# Study Guide: A Helical Minibinder Against a RelE/ParE Family Toxin

The target is a RelE/ParE family toxin from Cyclobacterium, part of a type II toxin-antitoxin system; the sequence shown may be one domain of it.

Target sequence: MNVLVTEPANESLKEICKHYRSLAFEAYALKVRKKILEKAKSLSDNPERGQKEEMLKSLNQGHRYLLVESHFKIVYLIDEKQVIVTDIFDTHQHPKNMLKGNQ

Starting binder, 86 residues: MDEEYIRRLKSLVKKAAKAVEETVAGSKKGMRDLRRYLRELDELLKEFKRYIDSIKDPKRKRRLRNWYLHFVYRYMMAKYIYEELQ

Co-folded model of the target and the binder:
Amino acid sequence: MNVLVTEPANESLKEICKHYRSLAFEAYALKVRKKILEKAKSLSDNPERGQKEEMLKSLNQGHRYLLVESHFKIVYLIDEKQVIVTDIFDTHQHPKNMLKGNQ
Amino acid sequence: MDEEYIRRLKSLVKKAAKAVEETVAGSKKGMRDLRRYLRELDELLKEFKRYIDSIKDPKRKRRLRNWYLHFVYRYMMAKYIYEELQ
Repeated sequence: MNVLVTEPANESLKEICKHYRSLAFEAYALKVRKKILEKAKSLSDNPERGQKEEMLKSLNQGHRYLLVESHFKIVYLIDEKQVIVTDIFDTHQHPKNMLKGNQ
Repeated sequence: MDEEYIRRLKSLVKKAAKAVEETVAGSKKGMRDLRRYLRELDELLKEFKRYIDSIKDPKRKRRLRNWYLHFVYRYMMAKYIYEELQ
């Protein structure tokens, strides 16, 4: 099955990598980019392996997600015979983690 | 027109994300800004959806639908956080 990483998903991945490079974590940014793209491509073999995305349930499109490094979400849907990746989201760029960083 | 919608939505999503950070940090102004940006996002996403629905060219329509789904996801993430913090 073909896996399409959409324009907005690619831009989101670039922003994630830019964020970690700006913190001087260039090696990590490269590693994460590779892991995310490899994980997305692996959906070609088993497109239904991802969990259902409850936040998009109201759109009735059947969105699913995969996690990379426990906190990067690859958000996708299956459209006919194609996997469409619509977003790549870093759940750890939430400020709540920074507020708790003294523990 | 396509790119103008994308530009406007990108701008609002960035503002909402920044307001989320400020709200989590305890800013009352951040919370008021986030509420306002969420209302603006809701309105613009409805307008964008109607614009997409009117498009005849299937390639343009599919491209913009991919952007729409992306922005809806970001909107719902910010809205979820706002609702948890109020």

All structures and binding outcomes here are computed predictions; none is a laboratory measurement.

The target's site mixes greasy and charged surface. Its strands offer L4, V75, L77, I84, I88 and F89, with M55, L56 and L59 close by in sequence to one another. Acidic residues E7, E11, E53, D79 and D87 supply negative charge.

The binder meets this site mostly with helix 3. In the starting model, R63 forms a salt bridge with the target's E7, W67 packs on E7, P8 and E11, and Y73 reaches a largely greasy patch that includes L56, V75 and F89. R74 pairs with D87. Helix 1 adds K10, which forms a salt bridge with E11, and V24, which packs on P95.

Each mutant below is compared with the current lead, the best design so far.

## H70->N

Problem: Is predicted binding to the target preserved, improved, or reduced following H70->N, in helix 3?

Solution: Reduced, by prediction. H70 packs on the target's P8 and D87 and hydrogen-bonds to D87. N70 keeps no steady target contact. Asparagine is smaller and lacks the aromatic ring, which may contribute, but the whole modelled pose also differs, so the cause is uncertain. H70 stays.

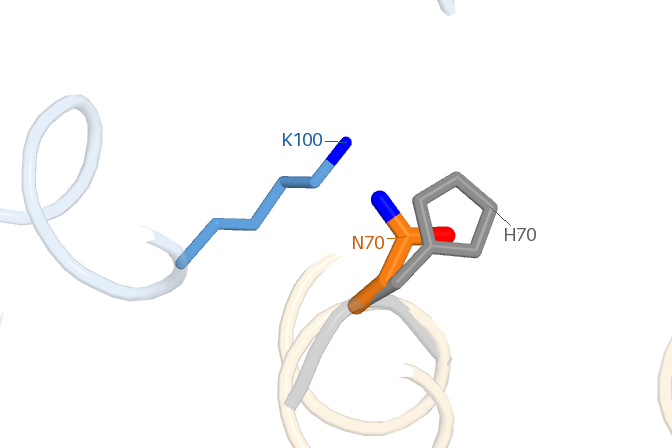
Close-up of H70->N, with the old side chain gray, the new one orange and the target's K100 blue; the old binder is laid onto the new pose. Throughout, dashed lines are the polar contacts of just the one model drawn; a bond that most other predictions lack is treated as absent in the text.

## N66->Q/L69->A

Problem: Could you describe how the N66->Q/L69->A mutant is expected to fare against the target compared with the current lead? Both positions are in helix 3.

Solution: It fares about equally in the prediction. Q66 packs on the target's T6, just as N66 does. L69 packs on H63 and T86, while the much smaller A69 loses both contacts. That loss appears tolerable, at least alongside Q66; the pair can't be separated. The lead is unchanged.

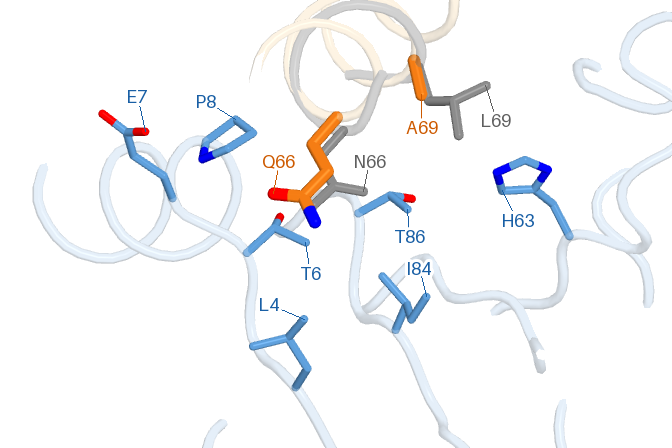
Close-up of N66->Q/L69->A, with the target's L4, T6, E7, P8, H63, I84 and T86.

## R65->Y

Problem: Determine whether predicted binding rises after R65->Y, in helix 3.

Solution: No, it is expected to stay flat. R65 hydrogen-bonds to the target's Q61; Y65 only grazes that residue. Elsewhere, the binder's V24 moves its packing from P95 to M98. The hydrogen bond to Q61 probably contributes little. R65 stays.

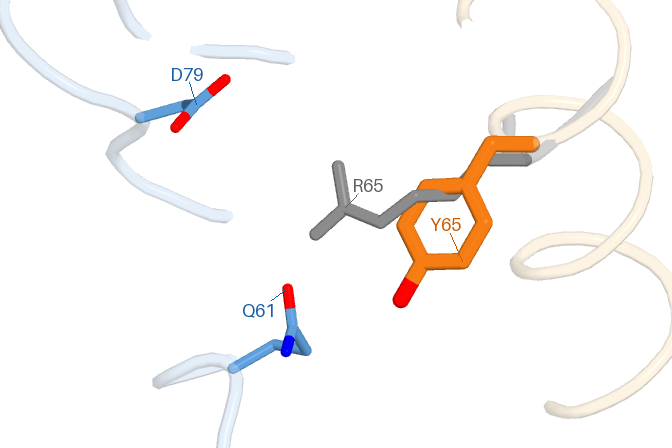
Close-up of R65->Y, with the target's Q61 and D79.

## N66->Y

Problem: Would N66->Y, in helix 3, tighten or loosen the predicted grip on the target?

Solution: Tighten it, according to the model. N66 packs only on the target's T6, whereas Y66 packs on L4, T6 and I84. A large aromatic ring likely suits this partly greasy patch better than a small polar side chain. Around it, H70 gains a hydrogen bond to the backbone of T86, while R74 loses one to the backbone of I88. Y66 is carried forward in the new lead.

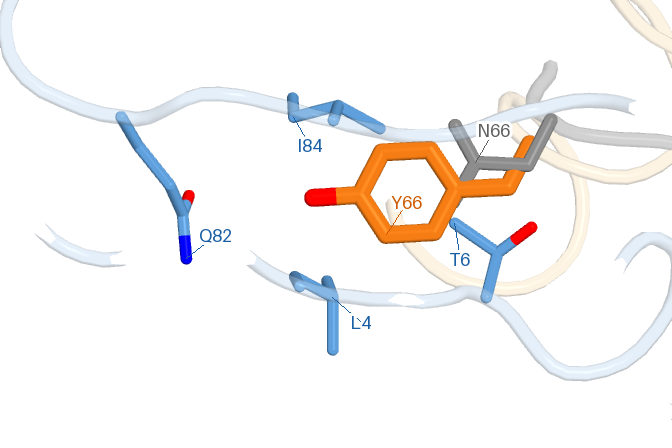
Close-up of N66->Y, with the target's L4, T6, Q82 and I84.

## M77->V/I81->T

Problem: If M77->V/I81->T were made in helix 3, would predicted binding to the target suffer?

Solution: No, binding is predicted to improve. M77 packs on the target's M55 and F89; the smaller V77 keeps only M55 in this model. I81 has no steady contact, and T81 just grazes P95. The binder's Y73 also gains packing on M55. These modest changes don't clearly explain the gain, and neither mutation can claim it alone. Both are carried forward.

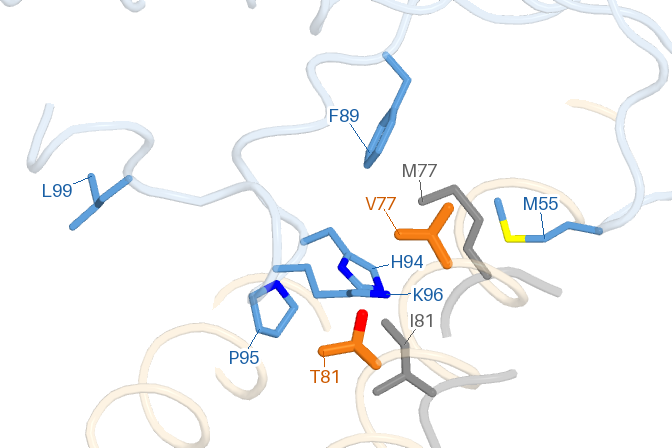
Close-up of M77->V/I81->T, with the target's M55, F89, H94, P95, K96 and L99.

## Y66->F/E84->W

Problem: Tell me plainly whether Y66->F/E84->W, both in helix 3, helps or harms the binder's predicted binding.

Solution: Neither, really, in the prediction. F66 packs on the target's L4, T6 and I84, exactly as Y66 does. E84 has no steady contact, while W84 packs on K96. R62 gains a hydrogen bond to Q82, and R65 loses its bond to Q61. The ring at 66 seems to matter more than its hydroxyl, though the paired mutation leaves some doubt. The lead keeps Y66 and E84.

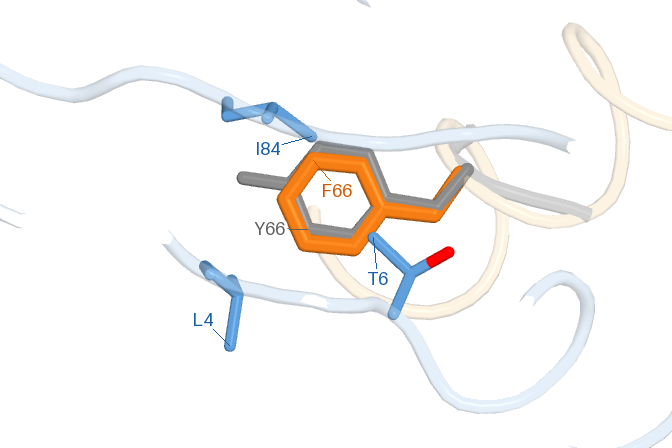
Close-up of Y66->F, with the target's L4, T6 and I84.

## H70->R

Problem: Is predicted binding preserved, improved, or reduced following H70->R, in helix 3?

Solution: Preserved, in the model. Both side chains pack on the target's P8 and D87. H70 also hydrogen-bonds to D87 and to the backbone of T86; R70 instead forms salt bridges with E15 and D87 and a hydrogen bond to S12. Y66 gains packing on P8 and V77 on H94, while R65 loses its bond to Q61. Arginine's charge suits the acidic neighbors, but the gains and losses may offset each other. H70 stays.

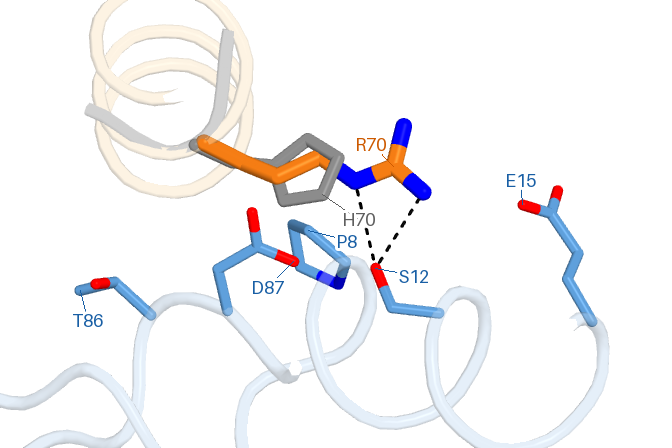
Close-up of H70->R, with the target's P8, S12, E15, T86 and D87.

## E21->L

Problem: Could you describe how the E21->L mutant, changed in helix 1, is expected to fare against the current lead?

Solution: About equally, by prediction. E21 makes only marginal contact with the target's Q93, and L21 makes no steady contact. The binder's Y73 also loses its hydrogen bond to E53. With so little touching the target at position 21, there is probably little to lose. E21 stays.

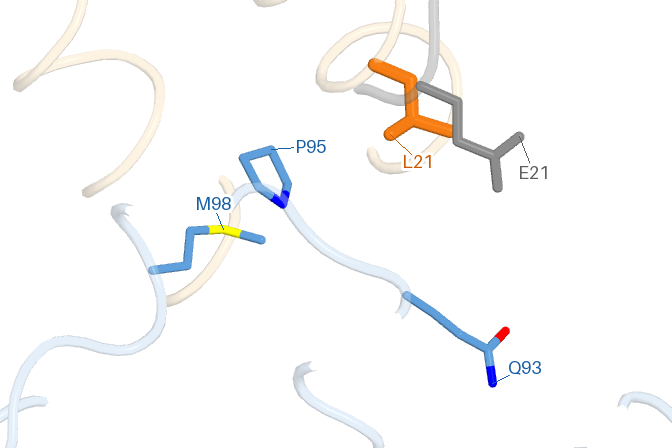
Close-up of E21->L, with the target's Q93, P95 and M98.

## R74->I/Y80->E

Problem: Determine whether predicted binding rises after R74->I/Y80->E, both in helix 3.

Solution: No, it is predicted to fall, and by a large margin. R74 hydrogen-bonds to the target's S12, forms a salt bridge with D87 and packs on F89. I74 only brushes D87, F89 and M98. Y80 packs on M55, and E80 still packs there and on L56. The pose shifts too, rearranging contacts elsewhere. Uncharged isoleucine can't replace the salt bridge, a likely part of the problem, but the mutations aren't separated. Neither is kept.

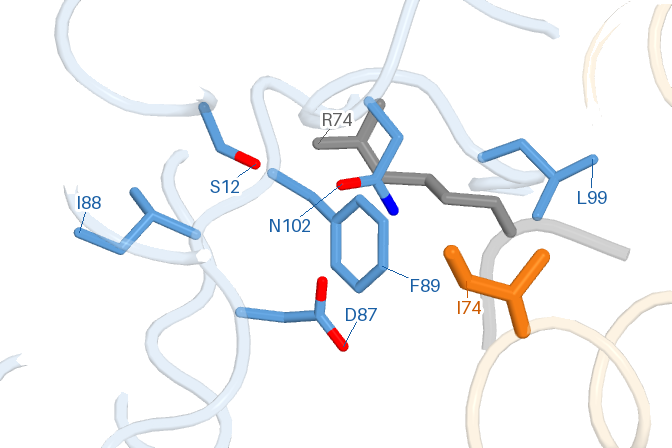
Close-up of R74->I, with the target's S12, D87, I88, F89, L99 and N102.

## K10->Y

Problem: Would K10->Y, in helix 1, tighten or loosen the predicted grip on the target?

Solution: Neither, by prediction. K10 forms a salt bridge with the target's E11. Y10 gives that up, but packs on and hydrogen-bonds to E15, while the binder's K14 gains a salt bridge with E15. One set of polar contacts may simply compensate for another. K10 stays.

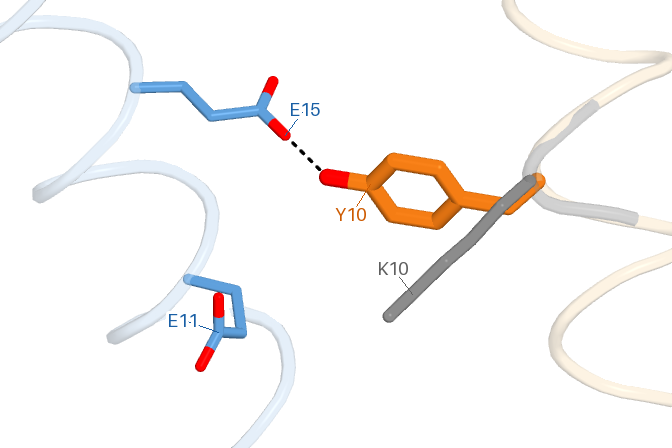
Close-up of K10->Y, with the target's E11 and E15.

## Y73->F

Problem: If Y73->F were made in helix 3, would predicted binding to the target suffer?

Solution: No, binding is predicted to improve. Y73 packs on the target's E53, M55, L56, V75, D87 and F89, and hydrogen-bonds to E53 and K73. F73 keeps all the packing and loses both hydrogen bonds. In this largely greasy patch, the less polar ring probably fits better than one carrying a hydroxyl. This mutation is tested alone, so the predicted gain belongs to it. F73 is carried forward.

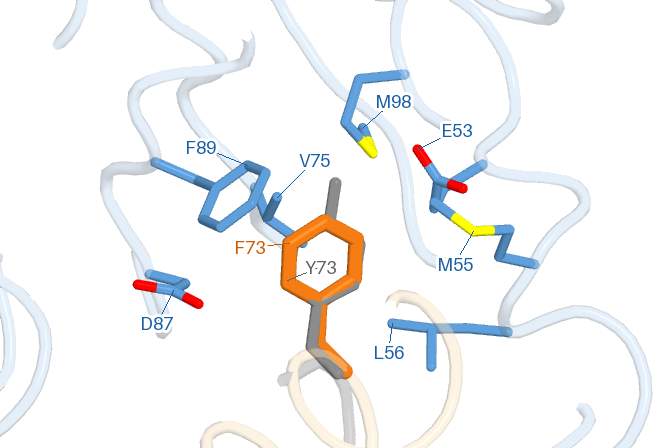
Close-up of Y73->F, with the target's E53, M55, L56, V75, D87, F89 and M98.

## H70->R, Revisited Beside F73

Problem: Tell me plainly whether H70->R helps or harms predicted binding now that the current lead carries F73.

Solution: It harms binding, according to the prediction. R70 still packs on the target's P8 and D87, and gains a salt bridge with E11 and a hydrogen bond to S12. It loses H70's hydrogen bonds to D87 and the backbone of T86, and this time forms no salt bridge with D87. The new polar contacts may not repay the lost ones. Since the same mutation looks neutral beside Y73, the penalty is uncertain. H70 stays.

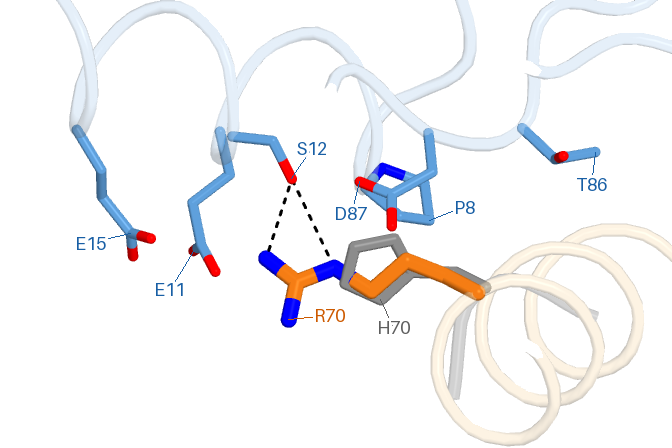
Close-up of H70->R, with the target's P8, E11, S12, E15, T86 and D87.

## E84->R

Problem: Is predicted binding preserved, improved, or reduced following E84->R, near the end of helix 3?

Solution: Preserved, by prediction. E84 grazes the target's N97, and R84 grazes M98 instead. F73 and V77 both lose packing on M55 in this model, yet the outcome holds. Even reversing the charge seems to matter little where contact is so slight. E84 stays.

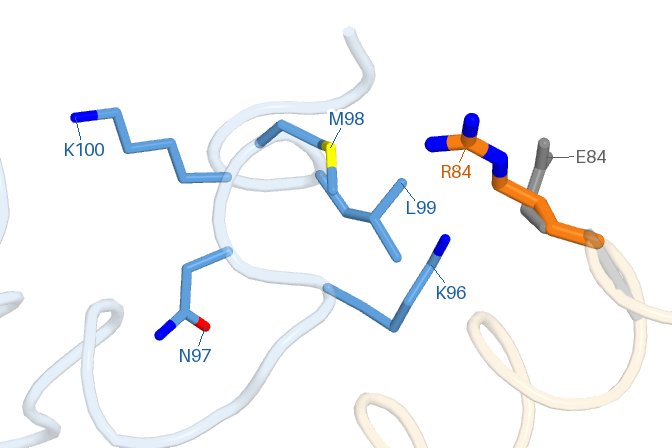
Close-up of E84->R, with the target's K96, N97, M98, L99 and K100.

## R63->K/R74->K

Problem: Could you describe how the R63->K/R74->K mutant, changed twice in helix 3, is expected to fare against the current lead?

Solution: It fares far worse in the prediction. R63's salt bridge with the target's E7 fades to a marginal touch from K63. K74 keeps the salt bridge with D87 but loses R74's hydrogen bond to S12 and packing on F89. W67 also loses its hydrogen bond to E7. Positive charge alone apparently isn't enough, though the two positions share the blame unresolved. Both arginines stay.

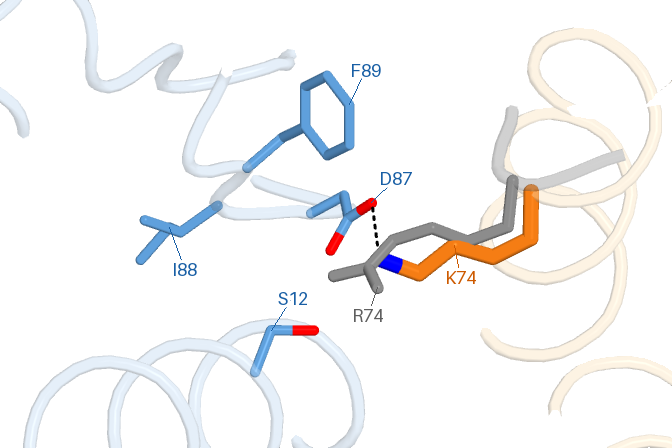
Close-up of R74->K, with the target's S12, D87, I88 and F89.

## W67->Y/L85->W

Problem: Determine whether predicted binding rises after W67->Y/L85->W, both in helix 3.

Solution: No, it is expected to stay flat. W67 packs on the target's E7, P8 and E11 and hydrogen-bonds to E7. Y67 packs on E7 and P8 and hydrogen-bonds to E11. L85 has no steady contact, while W85 grazes N97; F73 loses packing on M55. Tyrosine, also aromatic and polar, may stand in adequately for tryptophan, but the pair isn't separated. The lead is unchanged.

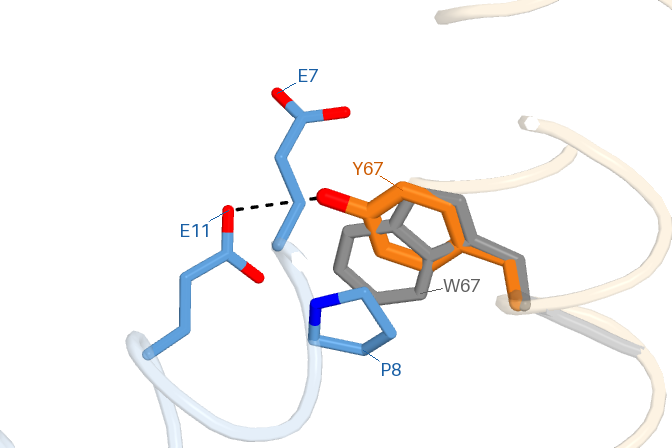
Close-up of W67->Y, with the target's E7, P8 and E11.

## E21->I

Problem: Would E21->I, in helix 1, tighten or loosen the predicted grip on the target?

Solution: Neither, by prediction. E21 grazes the target's Q93, and I21 grazes P95. As with leucine here, a greasy side chain finds no firm contact, which probably explains the flat result. E21 stays.

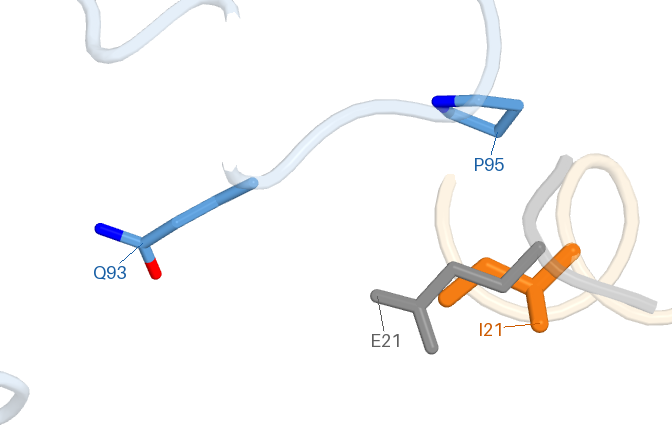
Close-up of E21->I, with the target's Q93 and P95.

## R65->Q

Problem: If R65->Q were made in helix 3, would predicted binding to the target suffer?

Solution: No, it is predicted to hold steady. R65 hydrogen-bonds to the target's Q61 and forms a salt bridge with D79; uncharged Q65 keeps no steady contact. Together with the flat result for tyrosine, this suggests that these polar contacts add little. R65 stays.

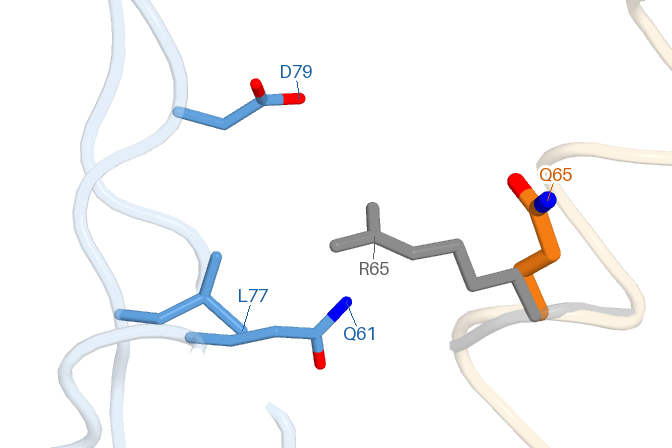
Close-up of R65->Q, with the target's Q61, L77 and D79.

## The Final Lead

The overall best design carries N66->Y, M77->V, I81->T and Y73->F, and its predicted binding is far better than the starting design's.

Final binder: MDEEYIRRLKSLVKKAAKAVEETVAGSKKGMRDLRRYLRELDELLKEFKRYIDSIKDPKRKRRLRYWYLHFVFRYMVAKYTYEELQ

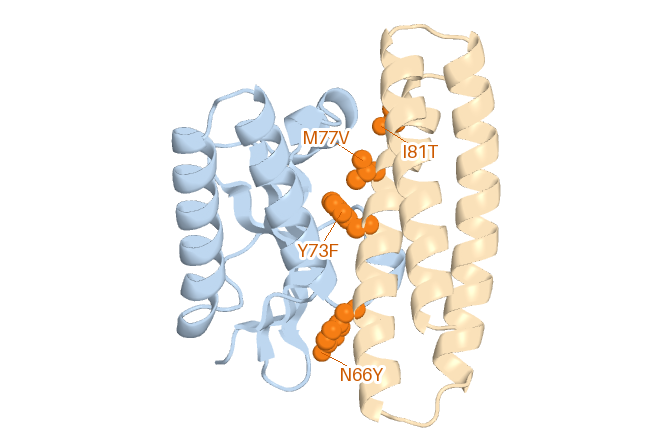
The whole final complex, with the target pale blue, the binder pale orange and the side chains that differ from the start shown as orange spheres.

## What This Target Wants From a Binder

The predictions favor a helix 3 that combines aromatic packing with well-placed positive charge. At 73, phenylalanine is favored over tyrosine, facing M55, L56, V75 and F89. At 66, an aromatic ring over L4, T6 and I84 is favored over asparagine. Position 67 also carries an aromatic side chain, and tyrosine may serve there as well as tryptophan.

R74 is best left alone: both mutants that replace it are predicted to be far worse, though each carries a second mutation. R63 deserves caution for its salt bridge with E7, but is never tested alone. Histidine remains the safest choice at 70, since asparagine looks worse and arginine ranges from neutral to worse. V77 and T81 are favored as a pair, without a clear division of credit.

Positions 10, 21, 65 and 84 look tolerant of the changes tried, and 69 may be too. Above all, the predictions advise against giving up R74's combined contacts, or assuming that an extra hydrogen bond or salt bridge always pays.